# A nanobody against a secreted Chaetomiaceae protein

Target, a secreted protein from Chaetomiaceae: MKLALLSLPAVALASPLALERRQASAQITSMTASGDGCPPGTYSTLVGVSNTVAEASFDSFGLEAGQNVPVINSDLGCDVSVTVSFPGSCKKALLQTRTQAYVLLALDAGATAKVSTPFTLSGGSGASSPADLSYASQAGANLDVDIDRKWDVSITASGSTATFVAHLNVFLNAPIAELVSKSRIDGYGVVLSQEGLC

Starting nanobody: QVQLQESGGGLVQAGGSLRLSCAASGNLFNIRIIGWYRQAPGKERELVAGIIDDGSLIYADSVKGRFTISRDNAKNTVYLQMNSLKPEDTAVYYCAVKKREPNLFLRAKTYWGQGTQVTVSS

Computed backbone of the complex, before any changes:
């Protein structure tokens, strides 16, 4: 009865190989989203089992004109926050980002659309943000564009965590209510790697 | 996957009519556009007519008022009624389905039929 009080479980949990393996590589610890483009219940997030891949899928992150409904100089935004832990000595990582979006502007709609994917990084330093993607309807031709923007961010963390926030935005001005126009972001994903960096 | 089979092409005199059919099968969820493209010799493929996900119709400027796209959902079949045909309408016509794929790193993918030749003689 008294031998159970020697706290043997605490010593058994401190295996050097298990602790070193768990702390060796950077990991995505969360992906969260908030904004008027991604209200609660309209999106899903998933962090993969290896904690090196995460994605957000959006059901309603878009602006649509047509069916007698215009859209006047409107935008929607979603901040996708990705938290990365750096438990080992390597403080460098590559965050490969991917934004999937869609723009449809009917011919002669007088419409303009913009897809923006800038980011901020706290707890570290990294690369600069990409420029906005801009589109305008054309006379005589429909515009139907699938966007698959890949943007790599090199991160040097200043401590044990860094927070990457993508400030996703869609813009639409589509004043002709009868003509279809769409500007939307369908998904956002990240892949984290330290390969070749330490 | 999506499979598309076109039919109804052929030779017609200017001012005549043709009706193209496209039978669609396979996974038909998450469609952004289903419709018709065409490619004339030496030219890029262009969208002729499409049905978008909200049921709205879009047409190329050159075919407005002459062509009508429709769908029979019971048969998973899309039709292109082509009236008042002109020699400039001569092309290979392709049925197409543009989908949003519902997996990690979502992407759009366009599925194409094998094409059907439409030839309009003067």
């Amino acid at each position: 009865m008294k031998l159970a009080l020697l706290s043997l479980p605490a010593v058994a949990l401190a295996s050097p190989l298990a602790l070193e393996r768990r702390q060796a590589s950077a990991q995505i610890t969360s992906m969260t989203a908030s904004g008027d483009g991604c209200p609660p219940g309209t999106y899903s997030t998933l962090v993969g089992v290896s904690n090196t891949v995460a994605e957000a899928s959006f059901d309603s992150f878009g602006l649509e004109a047509g069916q007698n409904v215009p859209v006047i100089n409107s935008d929607l935004g979603c901040d996708v926050s990705v938290t990365v832990s750096f438990p080992g000595s390597c403080k460098k990582a590559l965050l490969q980002t991917r934004t999937q979006a869609y723009v449809l502007l009917a011919l002669d709609a007088g419409a303009t659309a913009k897809v923006s994917t800038p980011f901020t990084l706290s707890g570290g330093s990294g690369a600069s943000s990409p420029a906005d993607l801009s589109y305008a309807s054309q006379a005589g031709a429909n515009l139907d564009v699938d966007i698959d923007r890949k943007w790599d961010v090199s991160i040097t963390a200043s401590g044990s965590t860094a927070t990457f926030v993508a400030h996703l935005n869609v813009f639409l001005n589509a004043p002709i209510a009868e003509l279809v126009s769409k500007s939307r972001i369908d998904g956002y994903g990240v892949v984290l790697s330290q390969e070749g960096l330490c | 996957q999506v499979q598309l089979q076109e039919s109804g092409g052929g030779l017609v005199q200017a001012g005549g009519s043709l009706r193209l059919s496209c039978a669609a099968s396979g996974n038909l969820f998450n469609i952004r556009i289903i419709g018709w493209y065409r490619q004339a010799p030496g030219k890029e493929r262009e969208l002729v007519a499409g049905i978008i996900d909200d049921g709205s119709l879009i047409y190329a400027d050159s075919v407005k008022g002459r062509f009508t796209i429709s769908r029979d959902n019971a048969k998973n079949t899309v039709y292109l009624q082509m009236n008042s045909l002109k020699p400039e309408d001569t092309a290979v016509y392709y049925c197409a389905v543009k989908k949003r794929e519902p997996n990690l790193f979502l992407r759009a993918k366009t599925y194409w039929g094998q094409g059907t030749q439409v030839t309009v003689s003067s």

The site lies mostly on the target's strands, with a few loop residues. It mixes charged groups (Glu55, Arg98, Asp144, Asp146, Lys182, Asp186) with nonpolar and aromatic ones (Val53, Tyr102, Leu104, Val191). Numbering is sequential along each chain, not by an antibody scheme.

All structures here are modeled, and every statement about binding is a prediction drawn from them, not a measurement. Each step makes replacements in the parent, the best design so far, and is compared with it.

## Contacts from the three CDR loops

Problem 1. The binder's Asp53, in CDR2, forms a salt bridge with target Lys182. What happens with glycine in place of Asp53?

Solution. Predicted affinity decreases sharply, and the model cannot place the binder reliably. Glycine removes the charge pairing and loosens the backbone, either of which could matter. The parent stays.

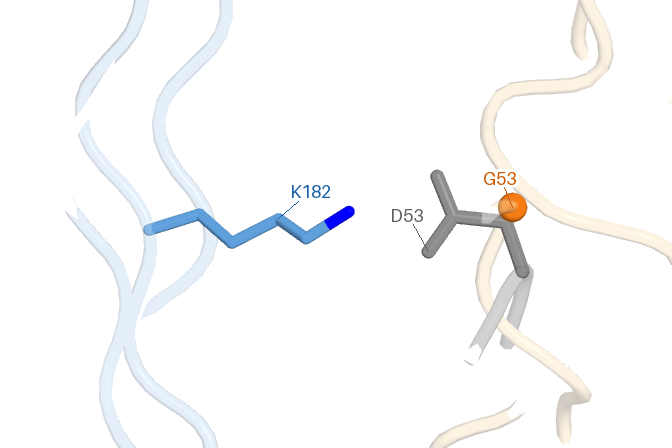
Glycine in place of binder Asp53 near target Lys182, with the old side chain gray, the new one orange and target residues blue. Only one of the repeated predictions is pictured each time, with dashes for its possible hydrogen bonds; the text counts only contacts that most of the models share.

Problem 2. Binder Ser56 (CDR2) grazes target Gln67. In CDR3, Arg100 pairs with target Asp186 and hydrogen-bonds to the target's Phe58 backbone, while Phe105 rests on target Val53, Arg98, Gly189 and Val191. What follows from glutamate in place of Ser56, histidine in place of Arg100 and leucine in place of Phe105?

Solution. The variant is predicted to bind much more weakly, with no dependable pose, and is dropped. Histidine is usually uncharged and leucine offers no ring, but the loss cannot be assigned to one replacement.

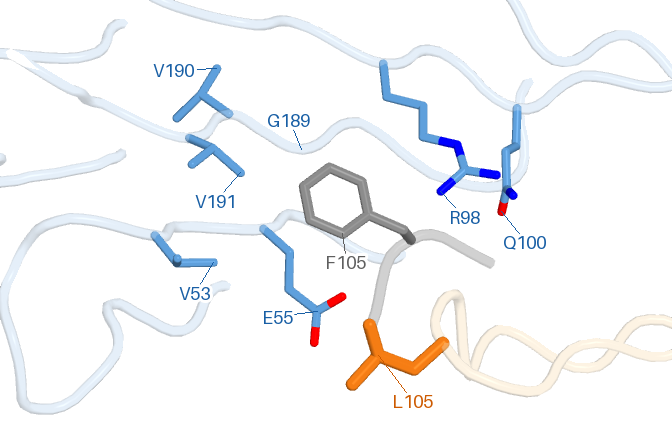
Leucine in place of binder Phe105, overlaid on the parent's pose, with target Val53, Arg98 and Val191.

Problem 3. How does tyrosine fare in place of binder Asp53, the partner of target Lys182?

Solution. It comes out far behind in the prediction, its placement uncertain. Since neither a tiny nor a bulky neutral residue serves, the missing negative charge is the likely cause. Asp53 stays.

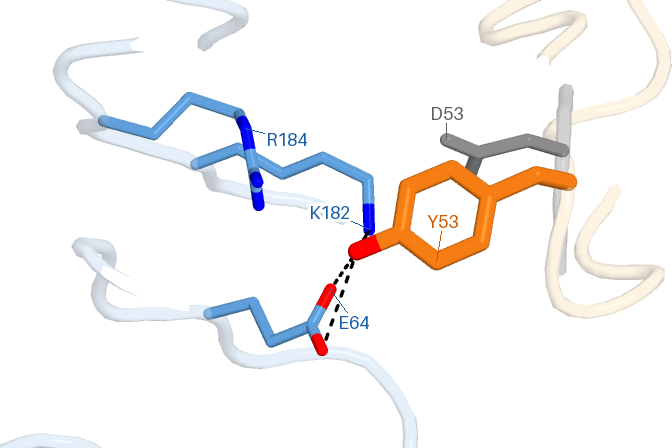
Tyrosine in place of binder Asp53, with target Glu64, Lys182 and Arg184.

Problem 4. Binder Phe105 touches target Arg98 as well as valines. What does glutamate do in its place?

Solution. Predicted affinity decreases steeply and no clear pose emerges, so Phe105 stays. Any attraction to the arginine apparently cannot repay putting a charge on a largely nonpolar patch.

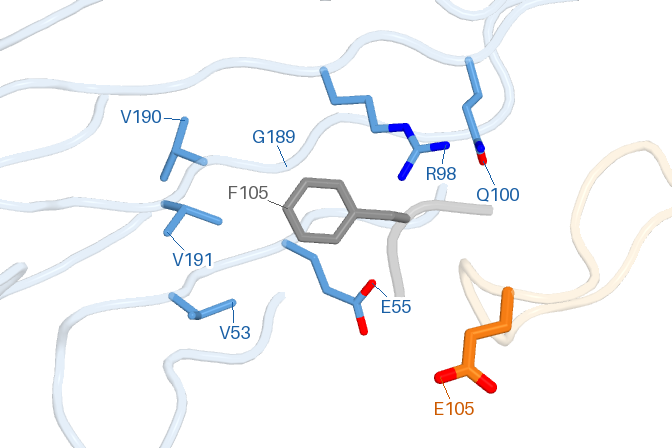
Glutamate in place of binder Phe105, overlaid on the parent's pose, with target Val53, Glu55, Arg98 and Val191.

Problem 5. Binder Ile33 (CDR1) brushes target Tyr102 and Asp144. In CDR3, Lys98 bridges target Asp144 and Asp146, and Ala108 has no lasting contact. What about arginine in place of both Ile33 and Lys98, with phenylalanine in place of Ala108?

Solution. This variant is predicted to bind far more weakly and is discarded, with no trustworthy pose. All three side chains grow, so crowding is plausible, though none is tested alone.

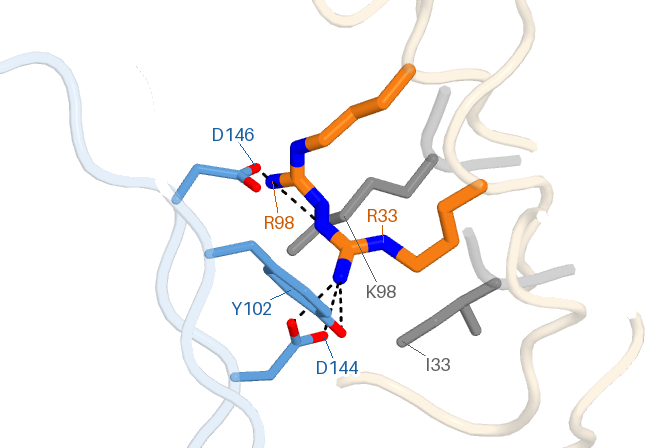
Arginines in place of binder Ile33 and Lys98, with target Tyr102, Asp144 and Asp146.

Problem 6. What is expected with aspartate in place of binder Phe105, against target Arg98 and the valines?

Solution. Predicted affinity decreases greatly, and the docking is unresolved. Like glutamate, aspartate probably leaves the nonpolar patch poorly covered, and it may also repel nearby target Glu55. The parent stands.

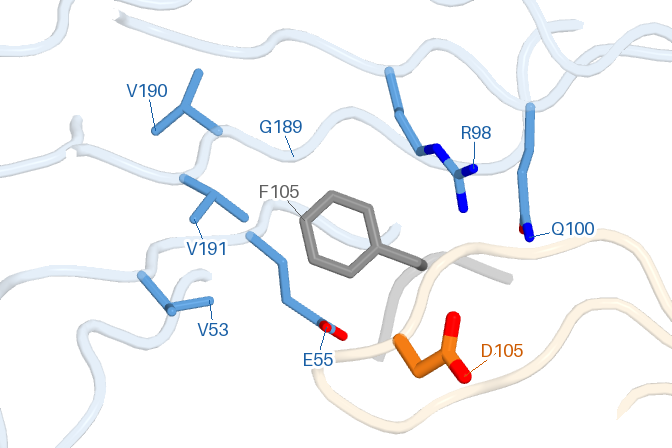
Aspartate in place of binder Phe105, with target Val53, Glu55, Arg98 and Val191.

Problem 7. Binder Leu104, in CDR3, only skims target Glu55. How does histidine in place of Leu104 compare?

Solution. It falls far behind in the prediction, without a reliable pose, and is not kept. So light a contact does not explain the loss; the loop's shape may be involved.

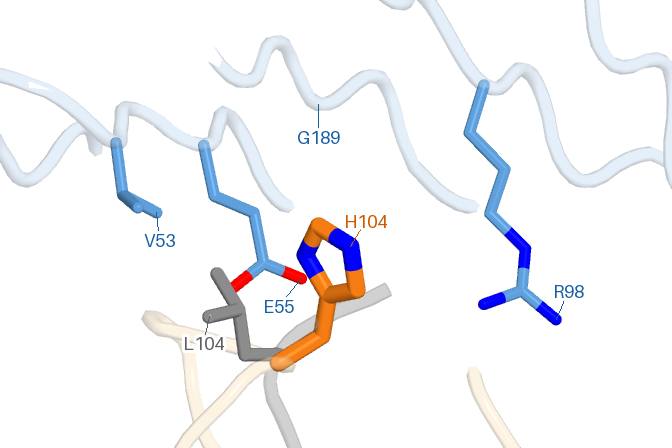
Histidine in place of binder Leu104, with target Val53, Glu55 and Arg98.

## CDR2 and CDR1

Problem 8. Binder Ile52, in CDR2, lies against target Leu104. What does serine in place of Ile52 do?

Solution. The design is predicted to bind much more weakly, and its position becomes doubtful. A small polar side chain probably cannot maintain this hydrophobic contact. Ile52 remains.

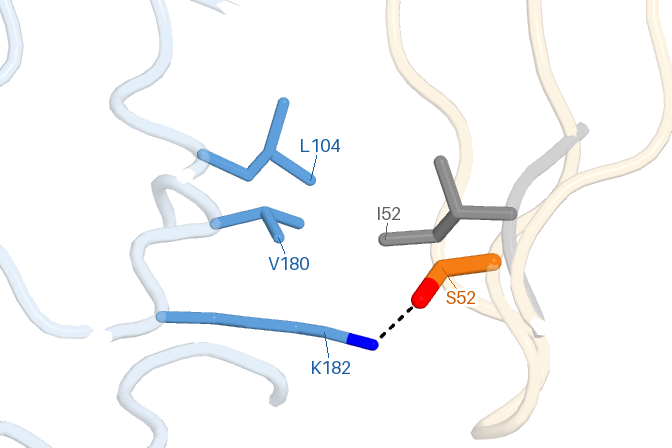
Serine in place of binder Ile52, with target Leu104, Val180 and Lys182.

Problem 9. Binder Asp54, also in CDR2, lightly touches target Gln67 and Val180. What happens with serine in place of Asp54?

Solution. Predicted affinity decreases, though less than in the earlier steps, and the pose is uncertain. These faint contacts offer little explanation, but lost negative charge near target Lys182 may contribute. Asp54 is retained.

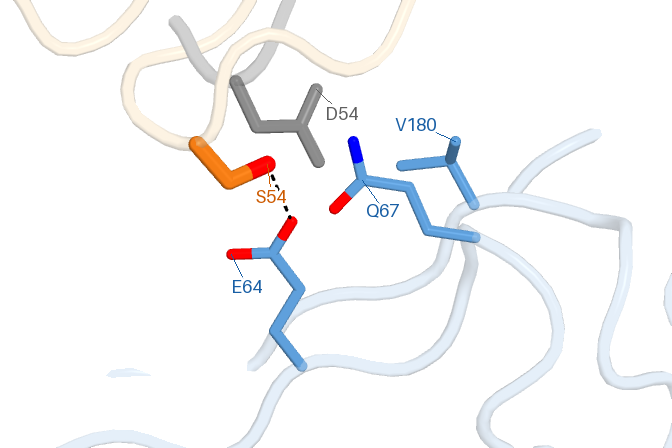
Serine in place of binder Asp54, with target Glu64, Gln67 and Val180.

Problem 10. Binder Arg32, in CDR1, leans on target Tyr102 and forms salt bridges with target Asp146 and Asp186. How does serine in place of Arg32 fare?

Solution. Predicted affinity is about unchanged, and the parent stays. Ser32 hydrogen-bonds to target Arg184, and binder Ile58 gains packing on target Ala106 and Asn142, while binder Ile52 leaves target Leu104. The rearrangement may offset the lost salt bridges.

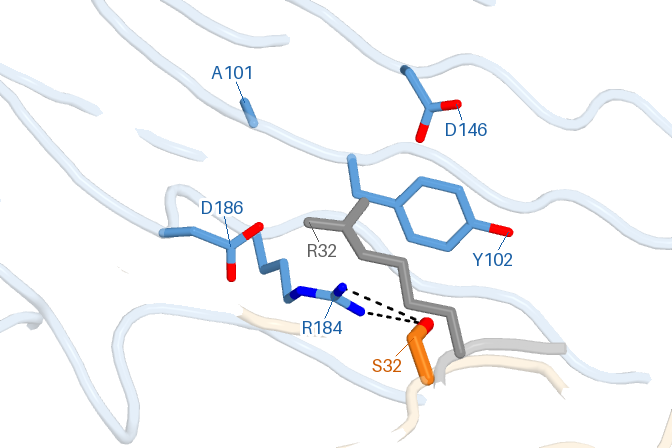
Serine in place of binder Arg32, with target Tyr102, Asp146, Arg184 and Asp186.

## CDR3 along the target's strands

Problem 11. In the binder's CDR3, Pro102 and Lys109 make no lasting target contact, and Leu104 skims target Glu55. What follows from isoleucine in place of Pro102, proline in place of Leu104 and arginine in place of Lys109?

Solution. Predicted affinity increases greatly, and this variant becomes the parent. Ile102 packs against target Ser57 and Asp186. Pro104 nestles against target Glu55 and Arg98, its backbone hydrogen-bonding to the latter. Arg109 lies on target Gln100, pairs with target Asp186 and hydrogen-bonds to the target backbone at Ala101 and Ile147. Binder Arg32 trades target Asp186 for Asp144.

Moving the proline may reshape the loop, and arginine can donate more hydrogen bonds than lysine, but the credit belongs to the set.

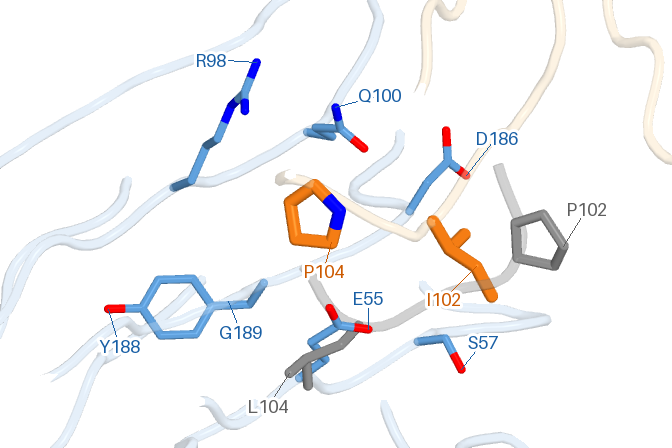
Proline in place of binder Leu104 and isoleucine in place of Pro102, the old binder overlaid on the new pose, with target Glu55, Ser57, Arg98 and Asp186.

Problem 12. Binder Asp54 now pairs with target Lys182 and makes a backbone hydrogen bond with target Gln67, though it sits near like-charged target Glu64. The backbone of binder Tyr59 (CDR2) bonds to target Asn142, and Arg109 holds the contacts just described. What about threonine in place of both Asp54 and Tyr59, with histidine in place of Arg109?

Solution. The variant comes out far behind in the prediction, lacking a credible pose, and is dropped. Losing the charges at 54 and 109 is a likely cause, though the replacements are not separated.

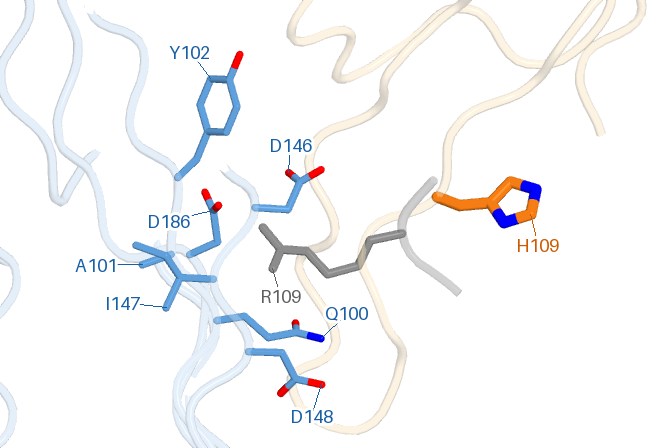
Histidine in place of binder Arg109, with target Gln100, Ala101, Ile147 and Asp186.

Problem 13. Binder Glu101, in CDR3, makes only glancing contact with target Gln100. What does glycine in place of Glu101 do?

Solution. The design is predicted to bind much more tightly and becomes the parent. Gly101 forms a backbone-to-backbone hydrogen bond with target Gly187. Binder Ile102 gains a backbone hydrogen bond to target Ser57, Pro104 reaches target Tyr188, and Arg109 settles against target Asp146. Shedding the side chain probably lets the loop lie closer, and may also relieve repulsion from target Asp186.

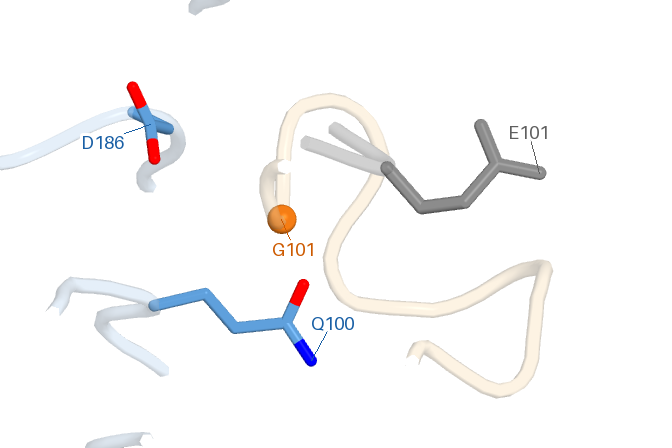
Glycine in place of binder Glu101, with target Gln100 and Asp186.

Problem 14. Binder Arg32 contacts target Tyr102, Asp144 and Asp146, and binder Ile102 touches target Ser57 and Asp186. Binder Phe105 covers target Glu55, Arg98 and Gly189 through Val191. What happens with leucine in place of both Arg32 and Ile102, and threonine in place of Phe105?

Solution. Predicted affinity decreases sharply, with no settled pose, so the parent stays. Losing the ring is a reasonable suspect given steps 4 and 6, but either leucine could contribute.

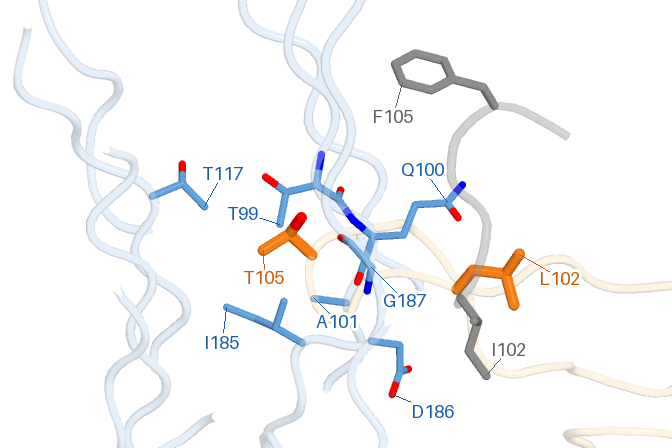
Leucine in place of binder Ile102 and threonine in place of Phe105, overlaid on the parent's pose, with target Gln100, Asp186 and Gly187.

Problem 15. Binder Arg109 lies on target Gln100, now pairs with target Asp146, and bonds to the target backbone at Ala101 and Ile147. How does leucine in place of Arg109 compare?

Solution. It is predicted to bind far more weakly and is not kept. Leu109 still touches target Gln100 but loses the salt bridge and hydrogen bonds, while binder Arg100 gains a bond to the target's Asp59 backbone. This lone replacement suggests that arginine's charged tip matters more than its bulk.

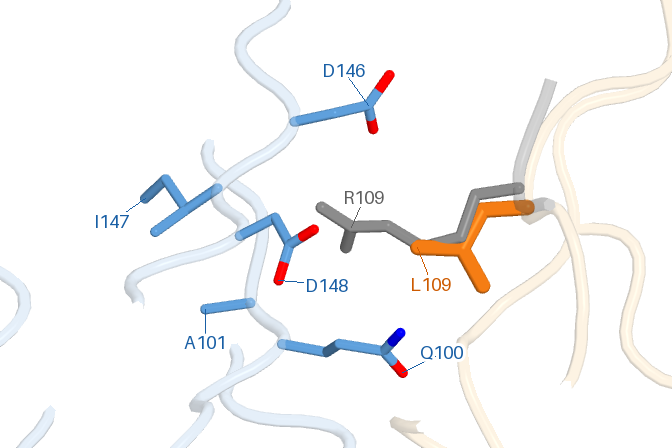
Leucine in place of binder Arg109, with target Gln100, Ala101, Asp146 and Ile147.

## CDR2 and CDR3 together

Problem 16. Binder Ile58 (CDR2) brushes target Leu104 and Val180. Binder Lys98 pairs with target Asp144 and Asp146, and Arg109 shares the latter. What follows from lysine in place of Ile58, glutamine in place of Lys98 and leucine in place of Arg109?

Solution. Predicted affinity decreases steeply, the model finds no convincing placement, and the parent stands. Leu109 is already costly alone, so the other replacements cannot be judged, although Gln98 removes another partner for the acidic patch.

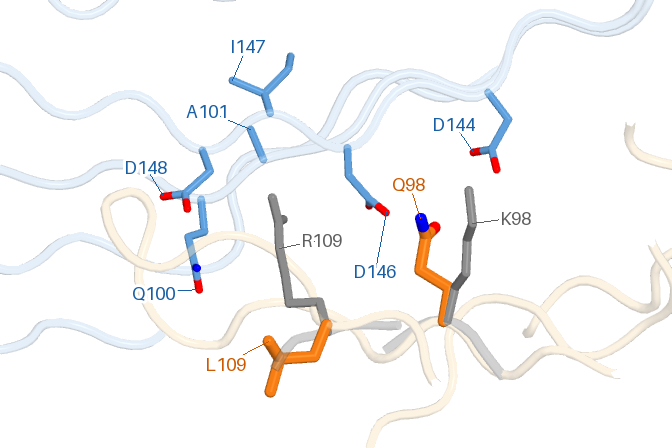
Leucine in place of binder Arg109 and glutamine in place of Lys98, overlaid on the parent's pose, with target Gln100, Asp144 and Asp146.

Problem 17. Binder Ile52 touches target Leu104, the Tyr59 backbone bonds to target Asn142, and Phe105 covers the patch around target Val191. What about leucine in place of both Ile52 and Phe105, with phenylalanine in place of Tyr59?

Solution. The variant lands far behind in the prediction and is set aside. Leu52 keeps target Leu104 and adds Val180, and Phe59 keeps the backbone bond. Leu105, however, only grazes target Arg98, and binder Pro104 loses its packing there. This points to position 105, without isolating it.

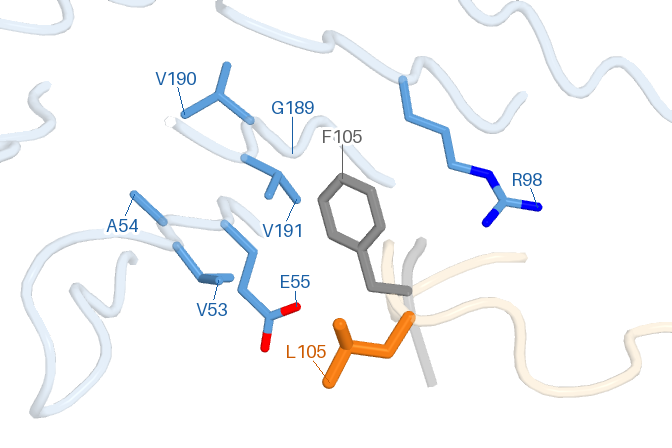
Leucine in place of binder Phe105, with target Glu55, Arg98, Val190 and Val191.

Problem 18. Binder Asn103 (CDR3) lightly touches target Glu55, Ser57 and Gln100, while Phe105 and Arg109 keep their contacts around target Val191 and Asp146. What happens with threonine in place of Asn103, isoleucine in place of Phe105 and tyrosine in place of Arg109?

Solution. The design is predicted to bind much more weakly, has no reliable pose and is dropped. Losing the ring at 105 and the charge at 109 probably hurts, but each replacement's share is unknown.

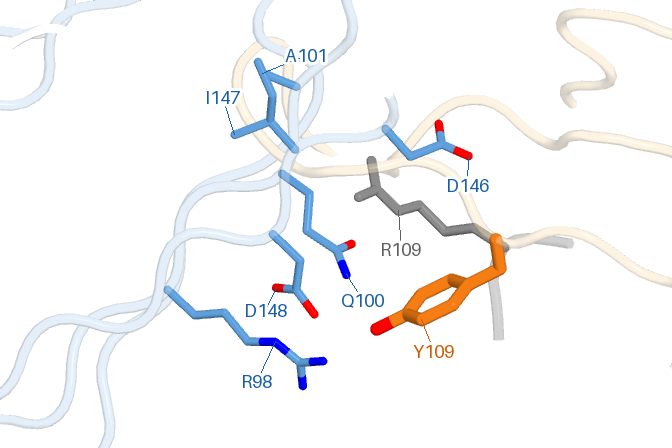
Tyrosine in place of binder Arg109, overlaid on the parent's pose, with target Gln100, Asp146 and Ile147.

## The interface as a whole

The best design, from step 13, carries Gly101, Ile102, Pro104 and Arg109. It is predicted to bind much more tightly than the start, with a confidently modeled interface.

Final nanobody: QVQLQESGGGLVQAGGSLRLSCAASGNLFNIRIIGWYRQAPGKERELVAGIIDDGSLIYADSVKGRFTISRDNAKNTVYLQMNSLKPEDTAVYYCAVKKRGINPFLRARTYWGQGTQVTVSS

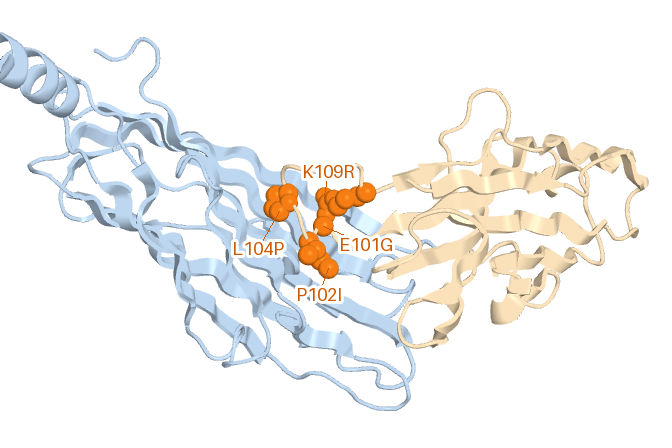
The final complex, with the target pale blue, the binder pale orange and side chains that differ from the start as orange spheres.

The predictions favor a CDR3 lying close along the target's strands: glycine at binder position 101, Ile102 and Pro104 (tested only together with Arg109), and phenylalanine at 105 over target Arg98 and Gly189 through Val191. They favor arginine at 109, reaching target Asp146 and the nearby backbone. Binder Lys98 and Arg100 also pair with target aspartates, though neither is tested alone. In CDR2, they favor aspartates at 53 and 54 facing target Lys182, and a hydrophobic residue at 52 against target Leu104.

They disfavor acids at binder position 105, histidine at 104, serine at 52, neutral residues at 53 or 54, and leucine at 109. Smaller uncharged residues at 105 also fare poorly, though only in combinations. Binder Arg32 appears more negotiable, at least in the starting design.